Client: The target is a diguanylate cyclase from Campylobacter concisus.

Target sequence: MEEKEMAKNILNHDPLTGLLNRASMQQILNQKELYENRDFAIVMCDIDNFKKINDTYGHSAGDAVLKSLSGIFKSTFRDEDRVARFGGEEFLAVVTGIKKDAAVNVVERVRETLNKNIVEFENIKINATMTFGVVAHDGTGEFSLEKMIKQADELLYVGKRNGKNIVMSADYDPKG

Starting nanobody, numbered sequentially along the chain: EVQLVESGGGLVQAGGSLRLSCVASGITLGDGFVAWYRQPPGNERDWVATIIGSITVYADSVKGRFTVSRDNAKNTLYLQMNSLEPEDTATYYCWDDENEIWGQGTLVTVSS

The two are predicted to dock like this:
Amino acid sequence: MEEKEMAKNILNHDPLTGLLNRASMQQILNQKELYENRDFAIVMCDIDNFKKINDTYGHSAGDAVLKSLSGIFKSTFRDEDRVARFGGEEFLAVVTGIKKDAAVNVVERVRETLNKNIVEFENIKINATMTFGVVAHDGTGEFSLEKMIKQADELLYVGKRNGKNIVMSADYDPKG
Amino acid sequence: EVQLVESGGGLVQAGGSLRLSCVASGITLGDGFVAWYRQPPGNERDWVATIIGSITVYADSVKGRFTVSRDNAKNTLYLQMNSLEPEDTATYYCWDDENEIWGQGTLVTVSS
């Protein structure tokens, strides 16, 4: 890898997980022309009970969980999809070229893979699950990526409130 | 001072319909997160439906049969229940997430 490309990777990626960092994802989201007249979905993801994992096993165990889950993201989302670590235990994905039901199927595959995943760290076995909020749109009319993220985050919260380890989805509401 | 009051419950035959209301006082429901839950006899409280902004989401057991809505002018949350089944028998509660309050509940009994 050229030094120039390595420097860009450091600037644009989260050093722990190798996913895009929040700043890089925000720049991708700000390029609204990439989404106009195209099917796409915003996916907010959050690790269930991550604080409890850190409190029980320590932050190094939490880091191992983050790395393991990020590997699943990289292997399950397509190369054209964009996936970022958006917060400490929070991830955002942008999926293009597919409608809501297909986007939900992709996210369900991620969720199911996570359910089977066992993170082994210093002889400790950890199974971590995630909750997801999916908001889909066809890129027509007036829309706001910021509003879509807010709606995906709200759906994520509904899932967290009502059992965790679930995918909540809706079509974008331009009035919300 | 702050309360949610459910009404509209009652006895109905299977296949029937009921419309529940939840009137808020002391708070404004607005575009916030408000939800319906139900507690079947002898069981835990189960989620039924949520409205946030204009987005609605439903538990699988009620999809296609129940519709949640709100009327901000009346500060009221509604639950339209169609094609009722005996398994829908429960006390129904509304929930306002911002203020973390429950209503008192309204009993729905669906007879065979």

Consultant: All structures and outcomes here are computed predictions, plausible but unconfirmed by measurement.

Client: The first trial changes Asp97 to Met in the binder's CDR3. The aspartate hydrogen-bonds to the target's Tyr157 and lies against it. What happens?

Consultant: Predicted affinity is much lower, and no reliable bound structure emerges. Methionine cannot replace that hydrogen bond, which the starting design may depend on. The starting design remains the reference, the best so far.

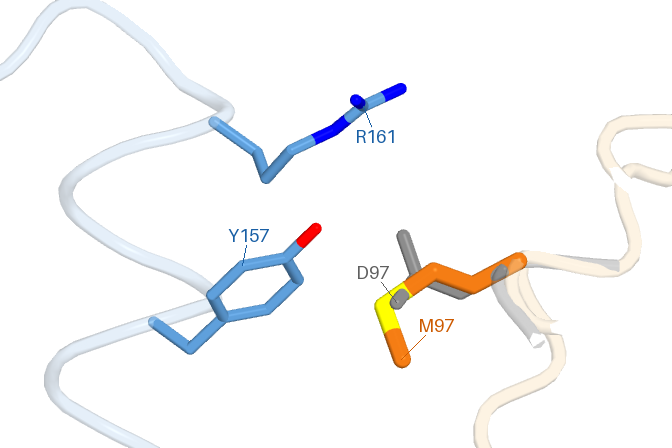
Asp97 to Met near target Tyr157 and Arg161, with the old side chain gray, the new one orange and target residues blue. Each close-up shows one of several predicted models, with close polar atoms joined by dashes; the discussion ignores those that don't recur across predictions.

Client: What about Ile52 to Gln with Gly53 to Ile, in CDR2? Ile52 rests against the target's Glu154, while Gly53 has no consistent contact.

Consultant: The pair is predicted to bind far worse, with no dependable placement. Lost nonpolar packing or a crowded loop could be responsible, but the two edits cannot be separated.

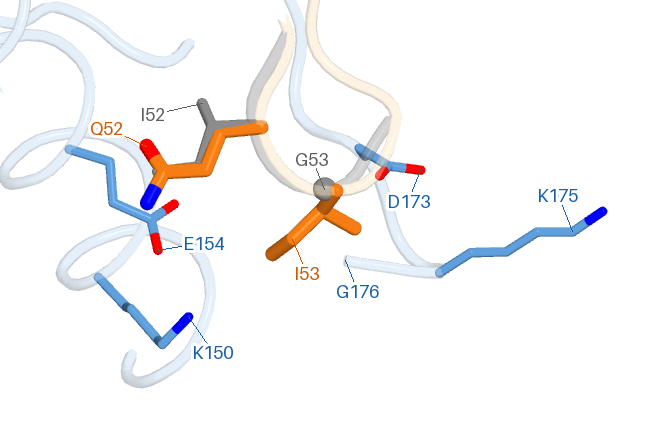
Ile52 to Gln and Gly53 to Ile, overlaid on the reference pose near target Glu154, Asp173 and Lys175.

Client: And Ser54 to Lys? This CDR2 serine hydrogen-bonds to the target's Asp173 through both backbone and side chain.

Consultant: That is expected to reduce affinity sharply, and the model cannot settle on a complex. Lysine might seem a natural partner for aspartate, but positive charge alone apparently does not make up for the serine.

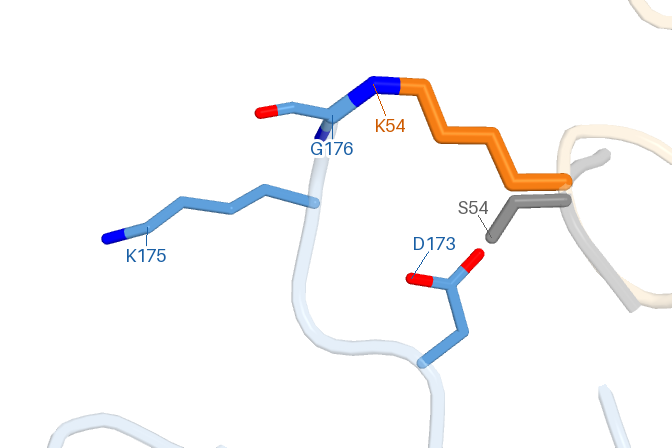
Ser54 to Lys beside target Asp173, Lys175 and Gly176.

Client: Suppose Ser54 to Arg is combined with Asp97 to Met, replacing the residues that bond to the target's Asp173 and Tyr157.

Consultant: This is a better predicted binder, and it becomes the reference. Arg54 keeps the backbone hydrogen bond and forms a salt bridge with Asp173. It packs against that residue and the target's Lys175, despite the latter's like charge. Met97 lies on Tyr157. The binder's Tyr37 also gains a hydrogen bond to the target's Arg161, and its Ile55 gains contact with Asp173.

Since Met97 alone is unfavorable, arginine appears to rescue it, perhaps because its broad, flat charged group can both pair and pack. Arg54 is not tested with Asp97, so whether methionine contributes is unknown.

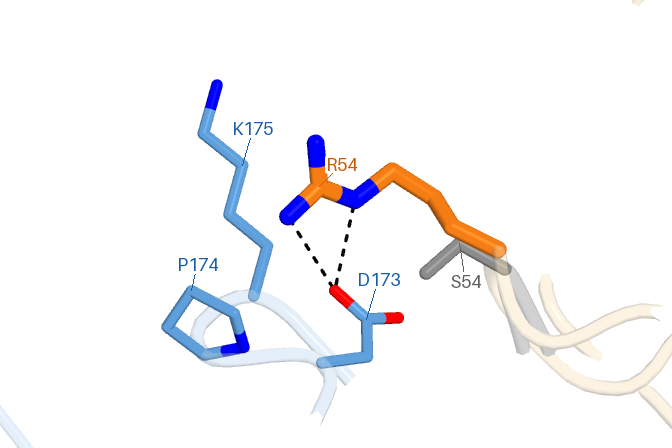
Ser54 to Arg beside target Asp173, Pro174 and Lys175.

Client: How does Met97 to Val fare, given the methionine's contact with the target's Tyr157?

Consultant: It is computed to be strongly unfavorable, leaving no trustworthy pose. Valine is also nonpolar, but it is short and branches next to the backbone, so it may not reach the ring as methionine does.

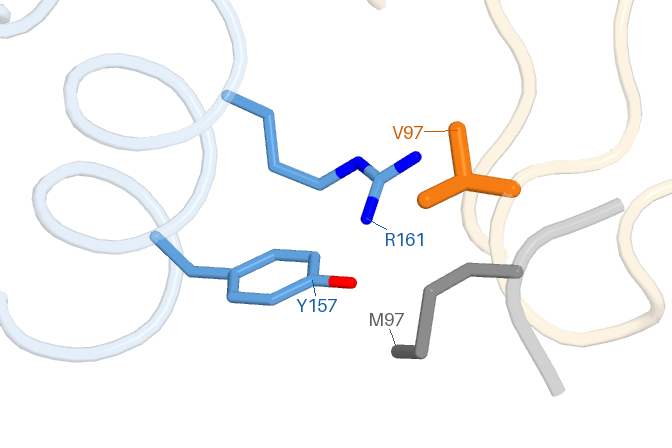
Met97 to Val near target Tyr157 and Arg161.

Client: In CDR2, Val57 nestles against the target's Leu155 and Met168. What does Val57 to His do?

Consultant: It makes a far poorer predicted binder, whose position on the target is uncertain. A larger, polar ring probably fits badly against those two hydrophobic side chains.

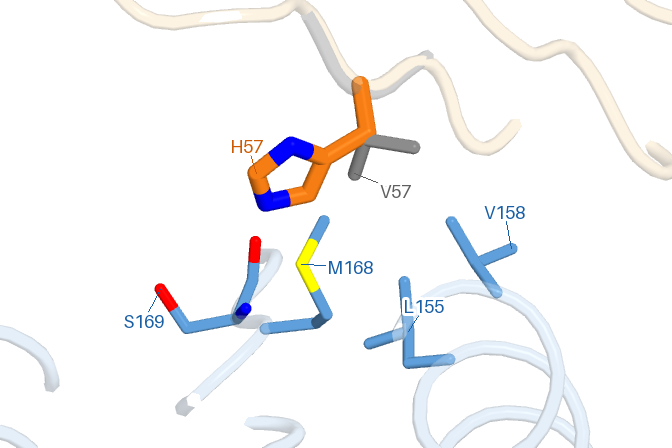
Val57 to His, overlaid on the reference pose near target Leu155, Val158 and Met168.

Client: Gly53 only grazes the target's Asp173 in the reference. What about Gly53 to Gln?

Consultant: Predicted affinity falls steeply, and no convincing complex forms. So faint a contact does not explain the loss, though glutamine might disturb the loop that presents Arg54.

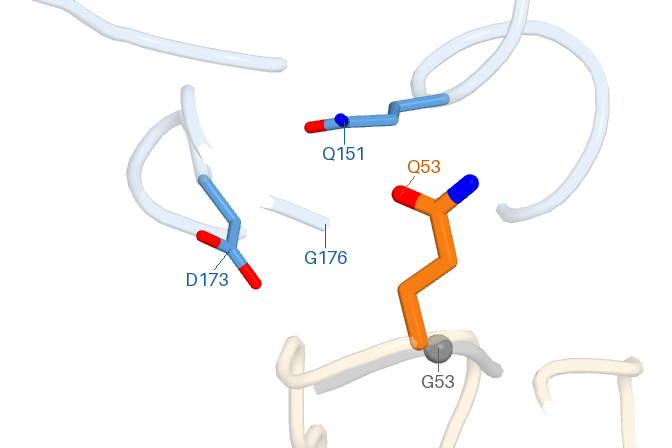
Gly53 to Gln near target Gln151, Asp173 and Gly176.

Client: Take Gly53 to Ser together with Ile55 to Pro. The glycine skims the target's Asp173, and the isoleucine packs against its Gln151, Ala170 and Asp173.

Consultant: Together they are expected to reduce affinity greatly, with no well-defined binding mode. Proline restricts the backbone and offers less packing surface than isoleucine, making it a plausible cause, but serine may share the blame.

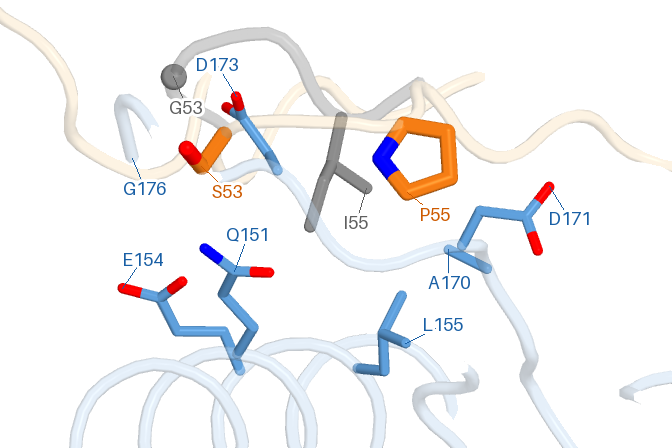
Ile55 to Pro and Gly53 to Ser, overlaid on the reference pose near target Gln151, Ala170 and Asp173.

Client: And Gly53 to Asn alone, replacing that same light touch on Asp173?

Consultant: Predicted affinity is essentially unchanged, so the reference keeps glycine. Asn53 brushes the target's Asp173, Lys175 and Gly176, while Arg54 loses its backbone hydrogen bond. Asparagine adopts glycine-like backbone angles more readily than most residues, which may explain why it is tolerated and glutamine is not.

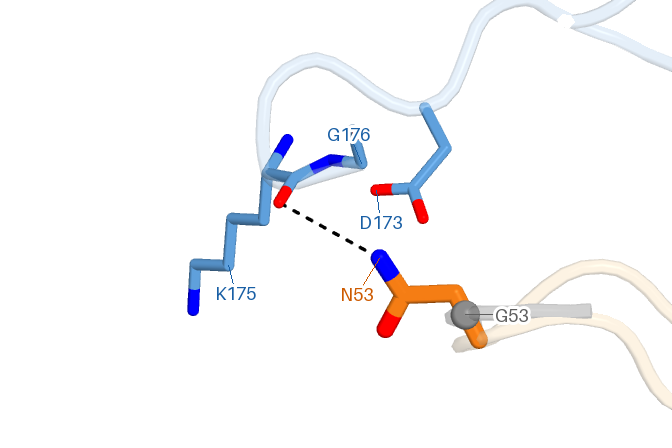
Gly53 to Asn beside target Asp173, Lys175 and Gly176.

Client: Arg54 pairs with the target's Asp173 but also lies against its positive Lys175. What comes of Arg54 to Glu?

Consultant: The variant is predicted to bind much worse and has no credible pose. Reversing the charge likely turns attraction to Asp173 into repulsion, which any pull toward Lys175 fails to offset.

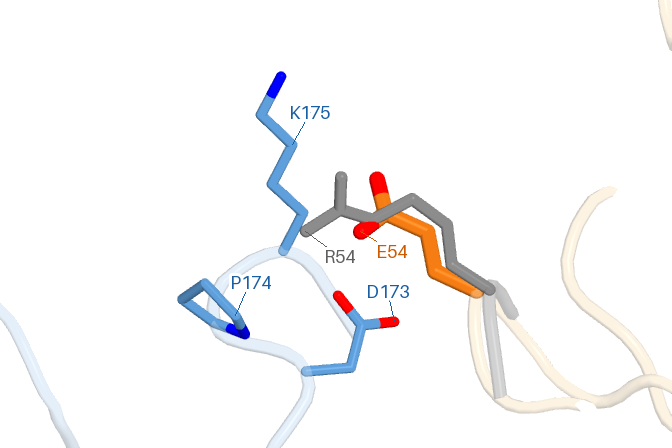
Arg54 to Glu, overlaid on the reference pose near target Asp173, Pro174 and Lys175.

Client: What if the edit is Arg54 to Tyr, with the same salt bridge, backbone bond and packing at stake?

Consultant: Predicted affinity is lower, though less drastically than with glutamate. Tyr54 retains the backbone hydrogen bond and the packing on Asp173 and Lys175, but has no salt bridge. A flat side chain seems to do part of arginine's job, with the charge adding the rest.

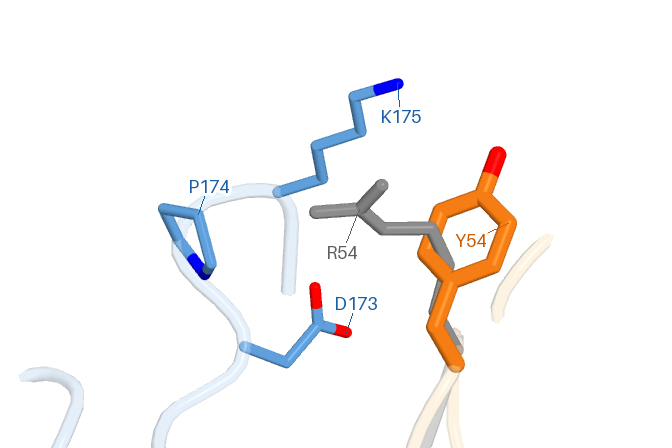
Arg54 to Tyr beside target Asp173, Pro174 and Lys175.

Client: Over in CDR1, Phe33 sits on the target's Tyr157 and Val158. How about Phe33 to Met?

Consultant: This edit is expected to enhance affinity greatly, and it is carried into the reference. Met33 keeps both contacts and also reaches the target's Glu154. A flexible nonpolar chain probably follows this helix surface more closely than a rigid ring.

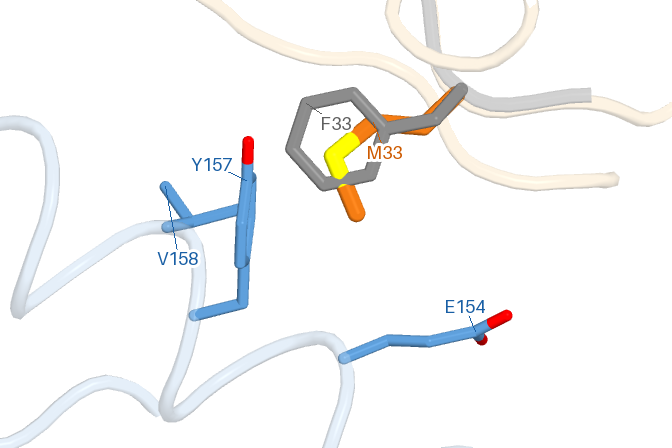
Phe33 to Met against target Glu154, Tyr157 and Val158.

Client: Trp95 in CDR3 leans on the target's Arg161. What is the prediction for Trp95 to Glu?

Consultant: It is computed to be favorable, so Glu95 joins the reference. The glutamate forms a salt bridge with Arg161. The binder's Met97 now packs against that arginine too, while Met33 loses contact with Val158. Arg161 appears better served by an opposite charge than by a bulky aromatic neighbor.

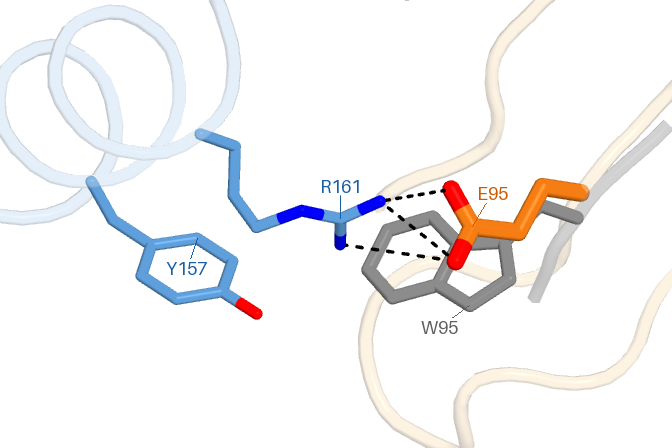
Trp95 to Glu near target Tyr157 and Arg161.

Client: Consider Arg54 to Lys with Val57 to Arg. Arg54 holds the target's Asp173 and lies on Lys175, while Val57 now only brushes its Leu155, Val158 and Ser169.

Consultant: The result is a much poorer predicted binder, with no reliable docking arrangement. Either edit could be responsible. Lysine at 54 and a large polar residue at 57 have each been unfavorable in earlier trials.

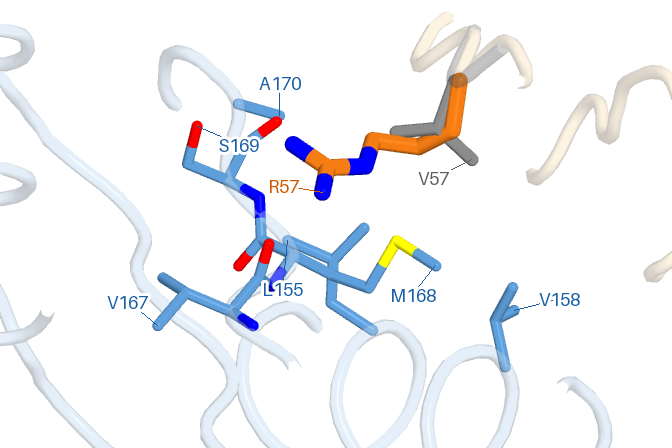
Val57 to Arg, overlaid on the reference pose near target Leu155, Val158, Met168 and Ser169.

Client: And Ile55 to Lys, where the isoleucine contacts the target's Gln151, Ala170 and Asp173?

Consultant: It is predicted to bind worse, so isoleucine stays. Lys55 keeps those contacts, adding a salt bridge to the target's Glu154 and a hydrogen bond to its Gly176 backbone. The binder's Met33 and Val57 regain packing on Val158 and Met168, respectively, but Arg54 loses its packing on Lys175. The contacts do not readily explain the decline. The cost of stripping water from lysine may outweigh its new bonds.

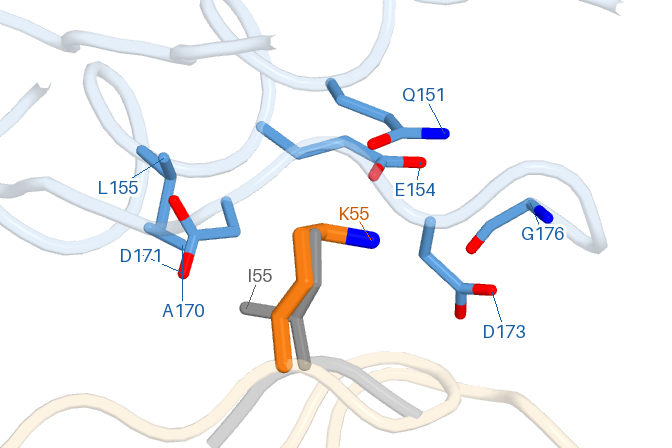
Ile55 to Lys among target Gln151, Glu154, Ala170, Asp173 and Gly176.

Client: Which design is best overall?

Consultant: The one carrying Phe33 to Met, Ser54 to Arg, Trp95 to Glu and Asp97 to Met. Its predicted affinity is far higher than the starting design's, and its interface is modelled with confidence.

Final sequence: EVQLVESGGGLVQAGGSLRLSCVASGITLGDGMVAWYRQPPGNERDWVATIIGRITVYADSVKGRFTVSRDNAKNTLYLQMNSLEPEDTATYYCEDMENEIWGQGTLVTVSS

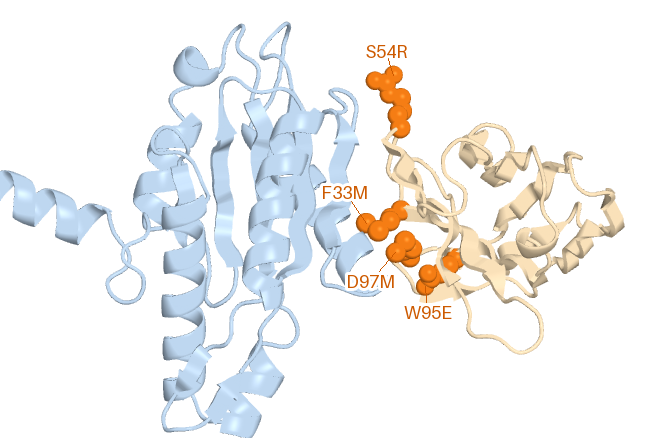
The whole final complex, with the target pale blue, the binder pale orange and side chains that differ from the start as orange spheres.

Client: What does this target want from a binder?

Consultant: The predictions favor nonpolar packing along the target's helix from Glu154 to Arg161, together with two salt bridges. The binder's Arg54 pairs with the target's Asp173, and its Glu95 with Arg161. Flexible methionine suits binder position 33, against Glu154 and Tyr157. Methionine at 97 covers Tyr157, Val158 and Arg161, but is supported only in designs that also have Arg54.

Among the unchanged binder residues, Ile52 packs on Glu154, and Ile55 on Gln151, Ala170 and Asp173. Tyr37 hydrogen-bonds to Arg161 and Asn162, Trp47 covers Val158, Asn162 and Met168, and Thr50 meets Val158, though no trial edits those three.

The predictions favor keeping glycine or asparagine at 53 and a compact nonpolar residue at 57. They argue against glutamine at 53, lysine, glutamate or tyrosine at 54, lysine at 55, histidine at 57 and valine at 97. Charge appears to help only where the side chain carrying it also fits.